How can an antibody grip a surface that is rich in charge? On this glutaredoxin, from the Cyanobacteriota/Melainabacteria group, the site was mostly helical, with lysines and glutamates interspersed among tyrosines. Covering such groups strips away their water, so a binder must offer polar partners while also fitting the nonpolar patches between them.

Target sequence: MIELFMLDYCGYCQKVMEYLNIHKIPYKKIDISDKANEEALIRIGGKRQVPFIVDKEHGIEMYESKVIIEYLKTLK

Starting antibody Fv: VH: QVQLVESGGGLIQPGGSLRLSCAVSGFTVSRVAMTWVRQAPGKGLEWVSVIYVTGSIHYADSVVGRFTISRDNSKNTLYLQMNSLRAEDTAVYYCASDDPDNDYSLALAYWGQGTLVTVSS VL: DIQMTQSPSTLSASVGDRVTITCRASQSIKDMLAWYQQKPGKAPKLLIYDASSLESGVPSRFSGSGSGTEFTLTISSLQPDDFATYYCQQLMSPPSLTFGQGTKVDIK

Co-folded model of the target and the binder:
């Protein structure tokens, strides 16, 4: 299960979600407007930046929408 | 292929209401971000509103509280409900979208022909 | 809000000229910028996305460069079809996906 740290007003977060939806890749949204989610983002990723994904099944964490989309393409 | 067709423009008095439609063909209207952009006569482009795939909606400060963007999947149509119209809302209104086949960009690849809204007494 | 400022507002050029249009953002937008062409009475047409990526079907004489706050659209050899108004747009952040004020390219 992909976990996506995001903000609704972030256009490139929306672009990652468009990709996930179009390709029917299941994911959980983690909205960092919630302080606990923001703190988790910084703890896991090291900086307050979105979009950010966690894929625990494959041991992957990454920032940057373009990099994220390239990764998602490898998941079939 | 992809086509966006706006309708519903016309002449209206200040304080009136008008509903614009954008008929979408070539993709499902909820598949990509859908945008309204307007252009006053002789002026530049002004972003008005967006509805993202997730249903998240944002408005320009100049229209917030007066305009409502929505979409209807069963009719494959985007709407802009415009209330409390003012003279400064006079413009050509364009429907636009990103390319559903471009995975990386939100740039507005597809545009309708526009529909004219004139707000005048 | 992120302010987008284009320069020049107008320019006059001859067929064959190299034309350069600049767009400046009030804060960094990384590469999240698009360029559009618009002719009178027509809808805008996407030319460049992600600051430097050429849209399909757009002639290779168009190119984009820049990142952060300063961006350039270049037409390497101006053609008769290129007399138009050009707009940049930032795509980084709503609530305002702001356009520049436009640059009109007129025949000299």
């Amino acid at each position: 299960m992909i976990e996506l740290f995001m903000l609704d007003y972030c256009g490139y977060c929306q672009k990652v979600m468009e990709y996930l939806n179009i390709h029917k890749i299941p994911y959980k949204k983690i909205d960092i407007s919630d302080k606990a989610n923001e703190e988790a983002l910084i703890r896991i990723g090291g900086k307050r930046q979105v979009p950010f994904i966690v894929d625990k099944e494959h041991g992957i964490e990454m920032y940057e929408s373009k990099v994220i989309i390239e990764y998602l393409k490898t998941l079939k | 292929q992809v086509q966006l067709v706006e309708s519903g423009g016309g002449l209206i008095q200040p304080g009136g209401s008008l509903r614009l439609s954008c008929a979408v063909s070539g993709f499902t209207v909820s598949r990509v971000a859908m945008t309204w952009v307007r252009q006053a006569p002789g002026k530049g482009l002004e972003w008005v509103s967006v509805i993202y795939v997730t249903g998240s909606i944002h408005y320009a400060d100049s229209v917030v509280g007066r305009f409502t963007i929505s979409r209807d999947n069963s009719k494959n149509t985007l709407y802009l409900q415009m209330n409390s119209l003012r003279a400064e809302d006079t413009a050509v209104y364009y429907c636009a979208s990103d390319d559903p086949d471009n995975d990386y960009s939100l740039a507005l690849a597809y545009w309708g022909q526009g529909t004219l809204v004139t707000v005048s007494s | 809000d992120i302010q987008m400022t284009q320069s020049p507002s107008t320019l006059s050029a001859s067929v064959g000229d190299r034309v350069t249009i600049t767009c400046r953002a009030s804060q960094s937008i990384k590469d999240m910028l698009a360029w559009y062409q618009q002719k009178p009475g027509k809808a805008p047409k996407l030319l460049i996305y992600d600051a430097s990526s050429l849209e399909s079907g757009v002639p290779s004489r168009f190119s984009g460069s820049g990142s952060g706050t300063e961006f350039t659209l270049t037409i390497s050899s101006l053609q008769p079809d290129d007399f138009a108004t050009y707009y940049c747009q930032q795509l980084m952040s709503p609530p305002s996906l702001t356009f520049g004020q436009g640059t009109k390219v007129d025949i000299k």

Every structure and outcome here was predicted by computer, and none was measured in an experiment. Each design added mutations to the template, meaning the best design so far. Numbering is sequential along each chain; antibody residues are marked VH or VL, and unmarked residues belong to the target.

## Design 1: VH Y52S + VH Y104D

Two tyrosines were replaced. VH Y52 had rested on G11 and Q14, while VH Y104 had lain against K66, I69 and E70, hydrogen bonding to E70 and K73. The design ranked far worse. No reliable binding geometry emerged, plausibly because so much aromatic surface was lost.

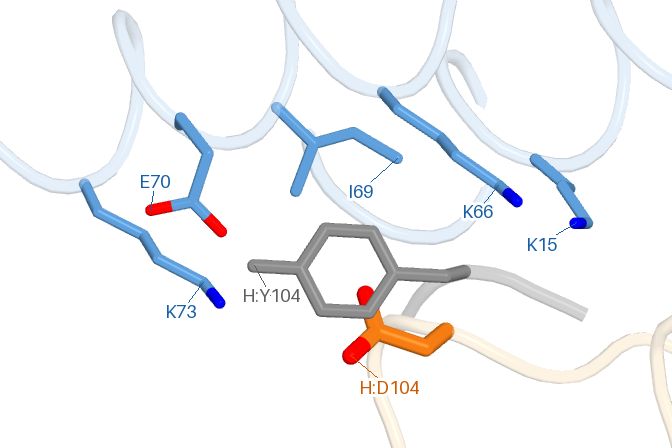
VH Y104D near K66, I69, E70 and K73, with the old side chain gray, the new one orange and target residues blue. These views use one predicted model apiece and draw its polar contacts as dashes; the text counts only contacts that most of the models share.

## Design 2: VH V53S + VH S56I

In CDR-H2, VH V53 had contacted E18, and VH S56 had grazed D8 and Q14. This pair came out behind in the prediction. VH S53 hydrogen bonded to E18 and VH I56 met D8, but VH R31 lost its packing against I22, as did VH T54 against Q14. The new bonds may not have repaid those losses.

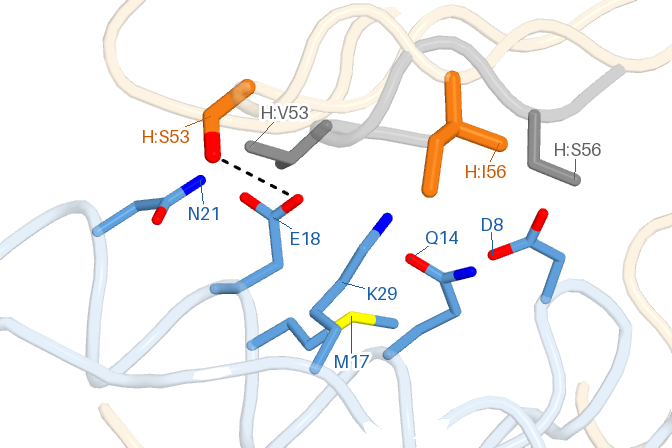
VH V53S + VH S56I with D8, Q14, M17 and E18.

## Design 3: VH D103F

VH D103, in CDR-H3, had leaned on Y19 and formed a salt bridge with K73. Phenylalanine was predicted to be deleterious. Its ring only brushed K73, and the antibody shifted, suggesting that the charge pair had helped position the loop.

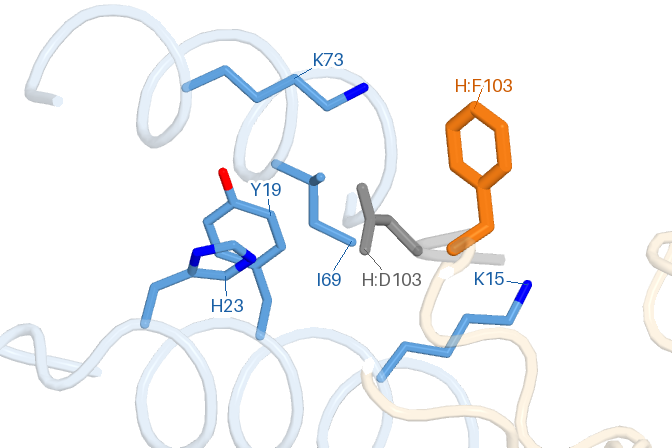
VH D103F beside Y19, H23 and K73.

## Design 4: VH V53R

Arginine replaced the valine lying against E18. The design ranked far lower, and the complex could not be modelled with confidence. Although arginine can pair with glutamate, this position probably suited the compact, nonpolar shape of valine.

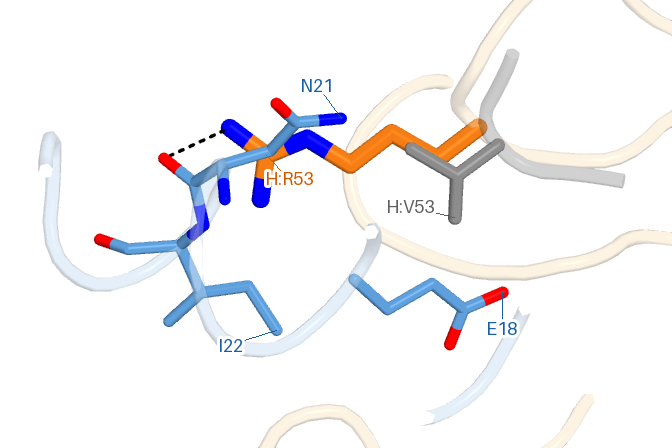
VH V53R near E18, N21 and I22.

## Design 5: VH S105W

VH S105, in CDR-H3, had made a backbone hydrogen bond to K15. Tryptophan was predicted to be neutral and was not kept. The bond survived and the ring gained no contacts, so the backbone seemed to do the work here.

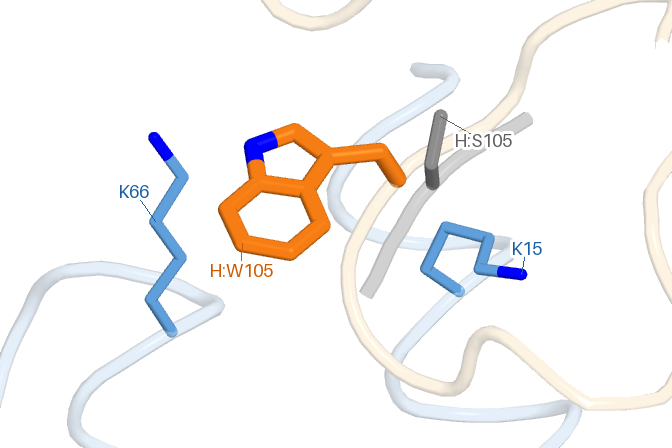
VH S105W with K15 and K66.

## Design 6: VH Y52I + VH V53N

These CDR-H2 neighbours had covered G11 and Q14 with the tyrosine, and E18 with the valine. The design came out far behind in the prediction. With no dependable structure to inspect, the loss could not be assigned to either mutation.

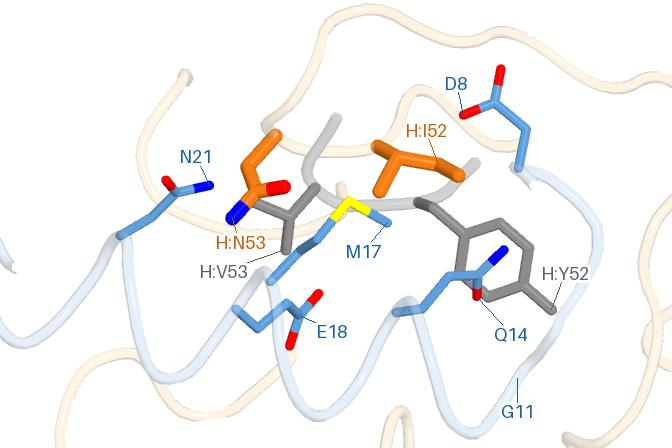
VH Y52I + VH V53N near G11, Q14 and E18.

## Design 7: VH Y52D + VL S93N

VH Y52 had touched G11 and Q14, whereas VL S93, in CDR-L3, had lacked a consistent partner. The combination ranked worse. VH D52 hydrogen bonded to Q14 and VL N93 grazed Y9, but VH T54 let go of Q14 and VH H58 of Y9. A small carboxylate may have supported the surrounding loop poorly.

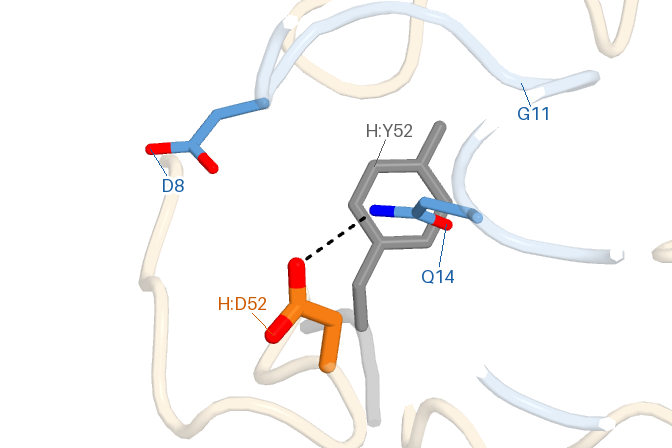
VH Y52D beside D8, G11 and Q14.

## Design 8: VH R31V + VH Y52L

VH R31, in CDR-H1, had rested against I22, and VH Y52 against G11 and Q14. The design ranked about level with the template, which was retained. VH V31 still reached I22 and VH L52 met D8 and Q14, while neighbouring contacts rearranged. Aliphatic packing apparently sufficed in this combination.

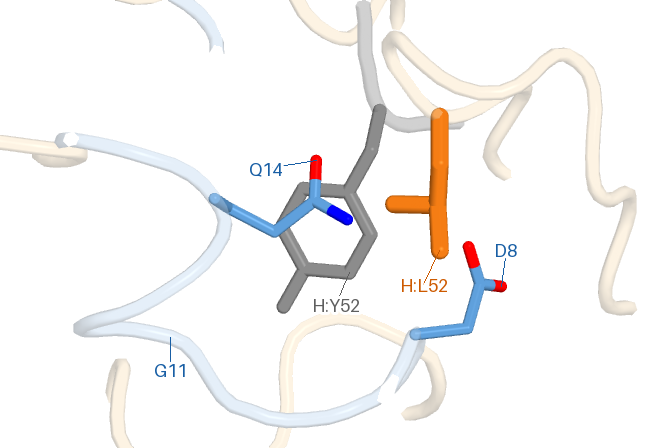
VH Y52L with D8, G11 and Q14.

## Design 9: VH A33I + VH Y52N

VH A33, in CDR-H1, had made no lasting contact, while VH Y52 had covered G11 and Q14. The pair was predicted to be neutral and was not carried forward. Both new side chains met Q14, and hydrogen bonds appeared from the VH V53 backbone to Q14 and from VH T54 to D8. These gains may have offset the missing ring.

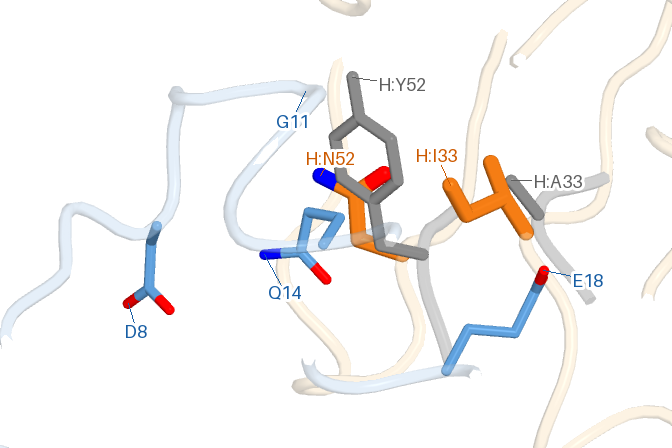
VH A33I + VH Y52N near D8, G11, Q14 and E18.

## Design 10: VH Y52P + VH H58F

Proline replaced the tyrosine over G11 and Q14, and phenylalanine replaced the CDR-H2 histidine against Y9. The result ranked lower. VH F58 kept that contact, but VH P52 scarcely reached Q14, the antibody moved, and VH D98 lost its salt bridge with K15. Proline's constrained backbone may have distorted the loop.

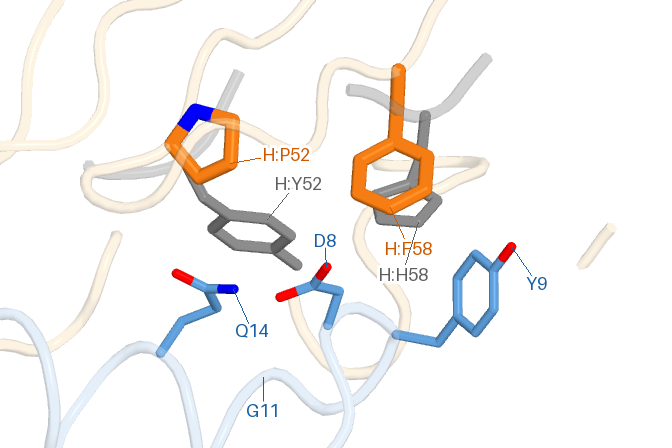
VH Y52P + VH H58F with D8, Y9, G11 and Q14.

## Design 11: VH S105K + VL D50E

VH S105 had bonded to K15 through the backbone, and VL D50, in CDR-L2, had formed a salt bridge with K66. This design ranked better and became the template. Both interactions persisted, and VH V53 gained contact with I22, although VH N102 lost its backbone bond to K15 and VH T54 its packing on Q14. The longer glutamate may have reached K66 more comfortably, but neither mutation was tested alone.

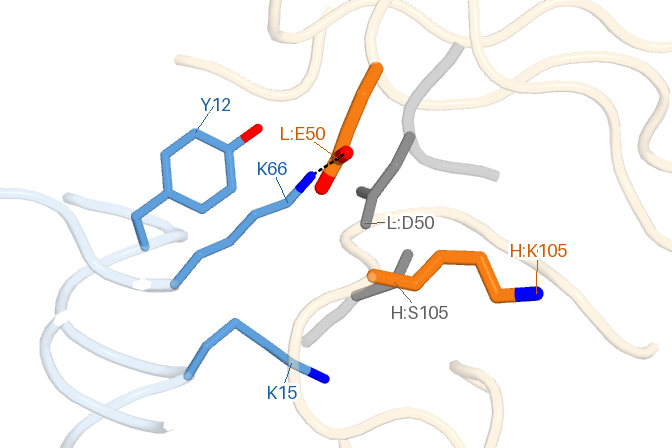
VH S105K + VL D50E near Y12, K15 and K66.

## Design 12: VH Y104V + VL D31F

VH Y104 had engaged K66, I69, E70 and K73, while VL D31, in CDR-L1, only skimmed Y12 in this template. The mutations were predicted to be strongly deleterious. VH V104 retained K66 and I69 but lost E70 and K73, VL F31 found no stable partner, and the antibody shifted. Together with design 1, this suggested a need for tyrosine's reach and hydroxyl, though both designs carried a second mutation.

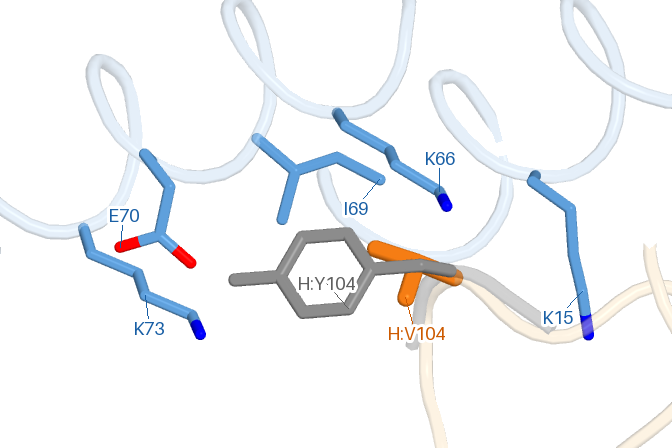
VH Y104V beside K66, I69, E70 and K73.

## Design 13: VH N102D + VL S96P

VH N102, in CDR-H3, had only grazed K15, and VL S96, in CDR-L3, had made no persistent contact. The pair came out ahead in the prediction, and both mutations entered the template. The contacts were unchanged and did not explain the gain. Longer-range attraction to K15 or a stiffer CDR-L3 remained possibilities.

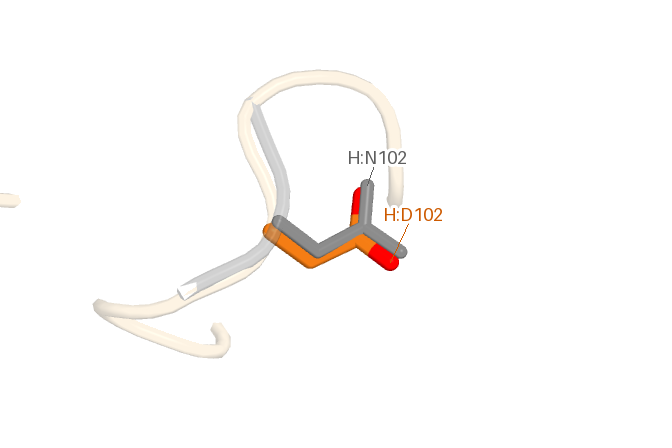
VH N102D, with no target residue near enough to be drawn.

## Design 14: VH H58F

The histidine against Y9 was now replaced on its own. The mutation was predicted to be beneficial and joined the template. VH F58 lay against both D8 and Y9, although VH S56 lost a hydrogen bond to D8. The larger, less polar ring probably covered this target loop better, which also pointed to proline as the liability in design 10, albeit on a different template.

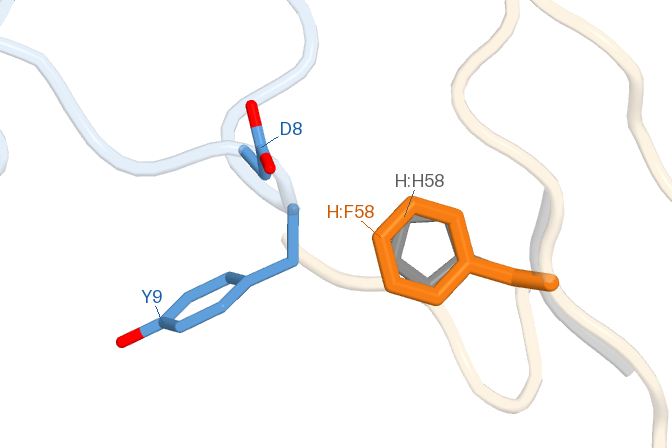
VH H58F beside D8 and Y9.

## Design 15: VH T54S + VH D103F

VH T54 had hydrogen bonded to Q14 and touched M17. VH D103 had contacted Y19 and paired with K73, while sitting near the like charge of E18. The design ranked lower. VH S54 bonded to Q14 but lost M17, and VH F103 settled against E18, Y19 and I22. The K73 salt bridge disappeared, as did one between VH R31 and E18. Added nonpolar contact apparently could not replace those charge pairs.

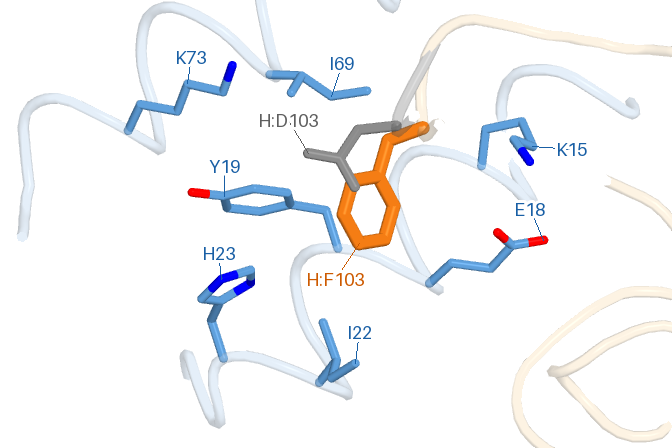
VH D103F with E18, Y19, I22 and K73.

## Design 16: VH L106G

VH L106, in CDR-H3, had nestled against G11, Y12 and K15. Glycine ranked far worse. It barely reached K15, and the antibody shifted, losing interactions with E18, Q14 and D8 while forming others. Removing the leucine probably left a gap and loosened the loop.

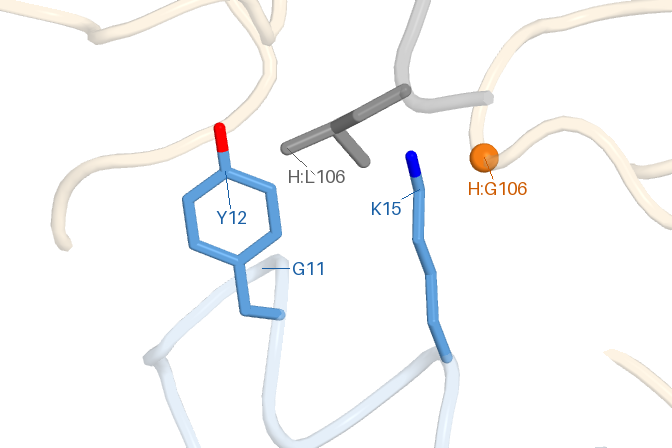
VH L106G near G11, Y12 and K15.

## Design 17: VH V53I + VH F58M

VH V53 had contacted E18, and VH F58 had covered D8 and Y9. The pair came out far behind in the prediction. VH I53 met M17 and E18 and made a backbone bond to Q14, while VH M58 retained only Y9. VH R31 lost its salt bridge to E18, and VH T54 switched its hydrogen bond from Q14 to D8. The added bulk of isoleucine, the loss of the flat ring, or both may have been responsible.

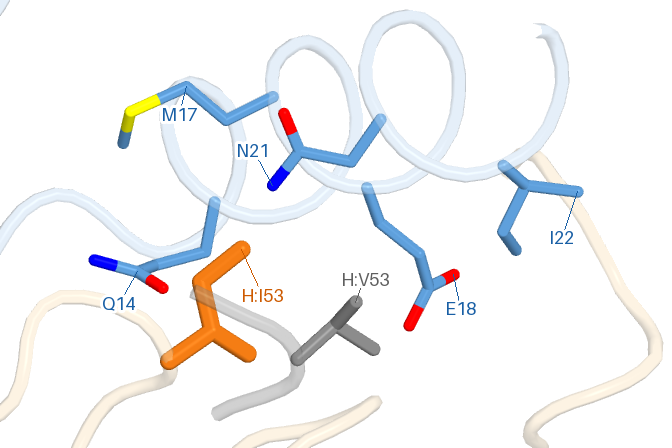
VH V53I with Q14, M17 and E18.

## What this target wants

The best design was design 14, which carried VH H58F + VH N102D + VH S105K + VL D50E + VL S96P. It ranked far better than the starting antibody, and its interface was predicted with confidence.

Final sequence: VH: QVQLVESGGGLIQPGGSLRLSCAVSGFTVSRVAMTWVRQAPGKGLEWVSVIYVTGSIFYADSVVGRFTISRDNSKNTLYLQMNSLRAEDTAVYYCASDDPDDDYKLALAYWGQGTLVTVSS VL: DIQMTQSPSTLSASVGDRVTITCRASQSIKDMLAWYQQKPGKAPKLLIYEASSLESGVPSRFSGSGSGTEFTLTISSLQPDDFATYYCQQLMSPPPLTFGQGTKVDIK

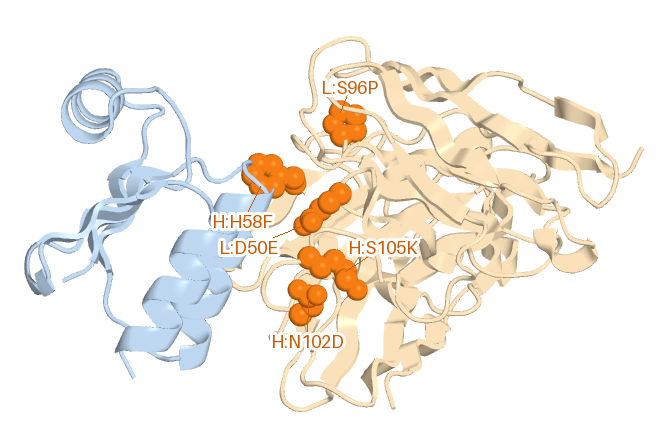
The whole final complex, with the target pale blue, the antibody pale orange and side chains that differ from the start as orange spheres.

In CDR-H3, the predictions favored a substantial nonpolar side chain, VH L106, against G11, Y12 and K15, and a ring able to hydrogen bond, VH Y104, along the helix bearing E70 and K73. Acidic residues met the target's lysines: VH D103 paired with K73, VL E50 with K66, and VH D98, which was never varied, with K15.

In CDR-H2, they favored compact VH V53 against E18 and aromatic VH F58 over D8 and Y9, with VH T54 bonding to Q14. VH position 105 accepted very different side chains, whereas VH position 52 tolerated replacement only in some combinations.

The changes to avoid, by these predictions, were stripping the large side chains from VH positions 104 and 106, trading the K73 salt bridge for a hydrophobic ring, replacing VH V53, and probably placing proline at VH position 52.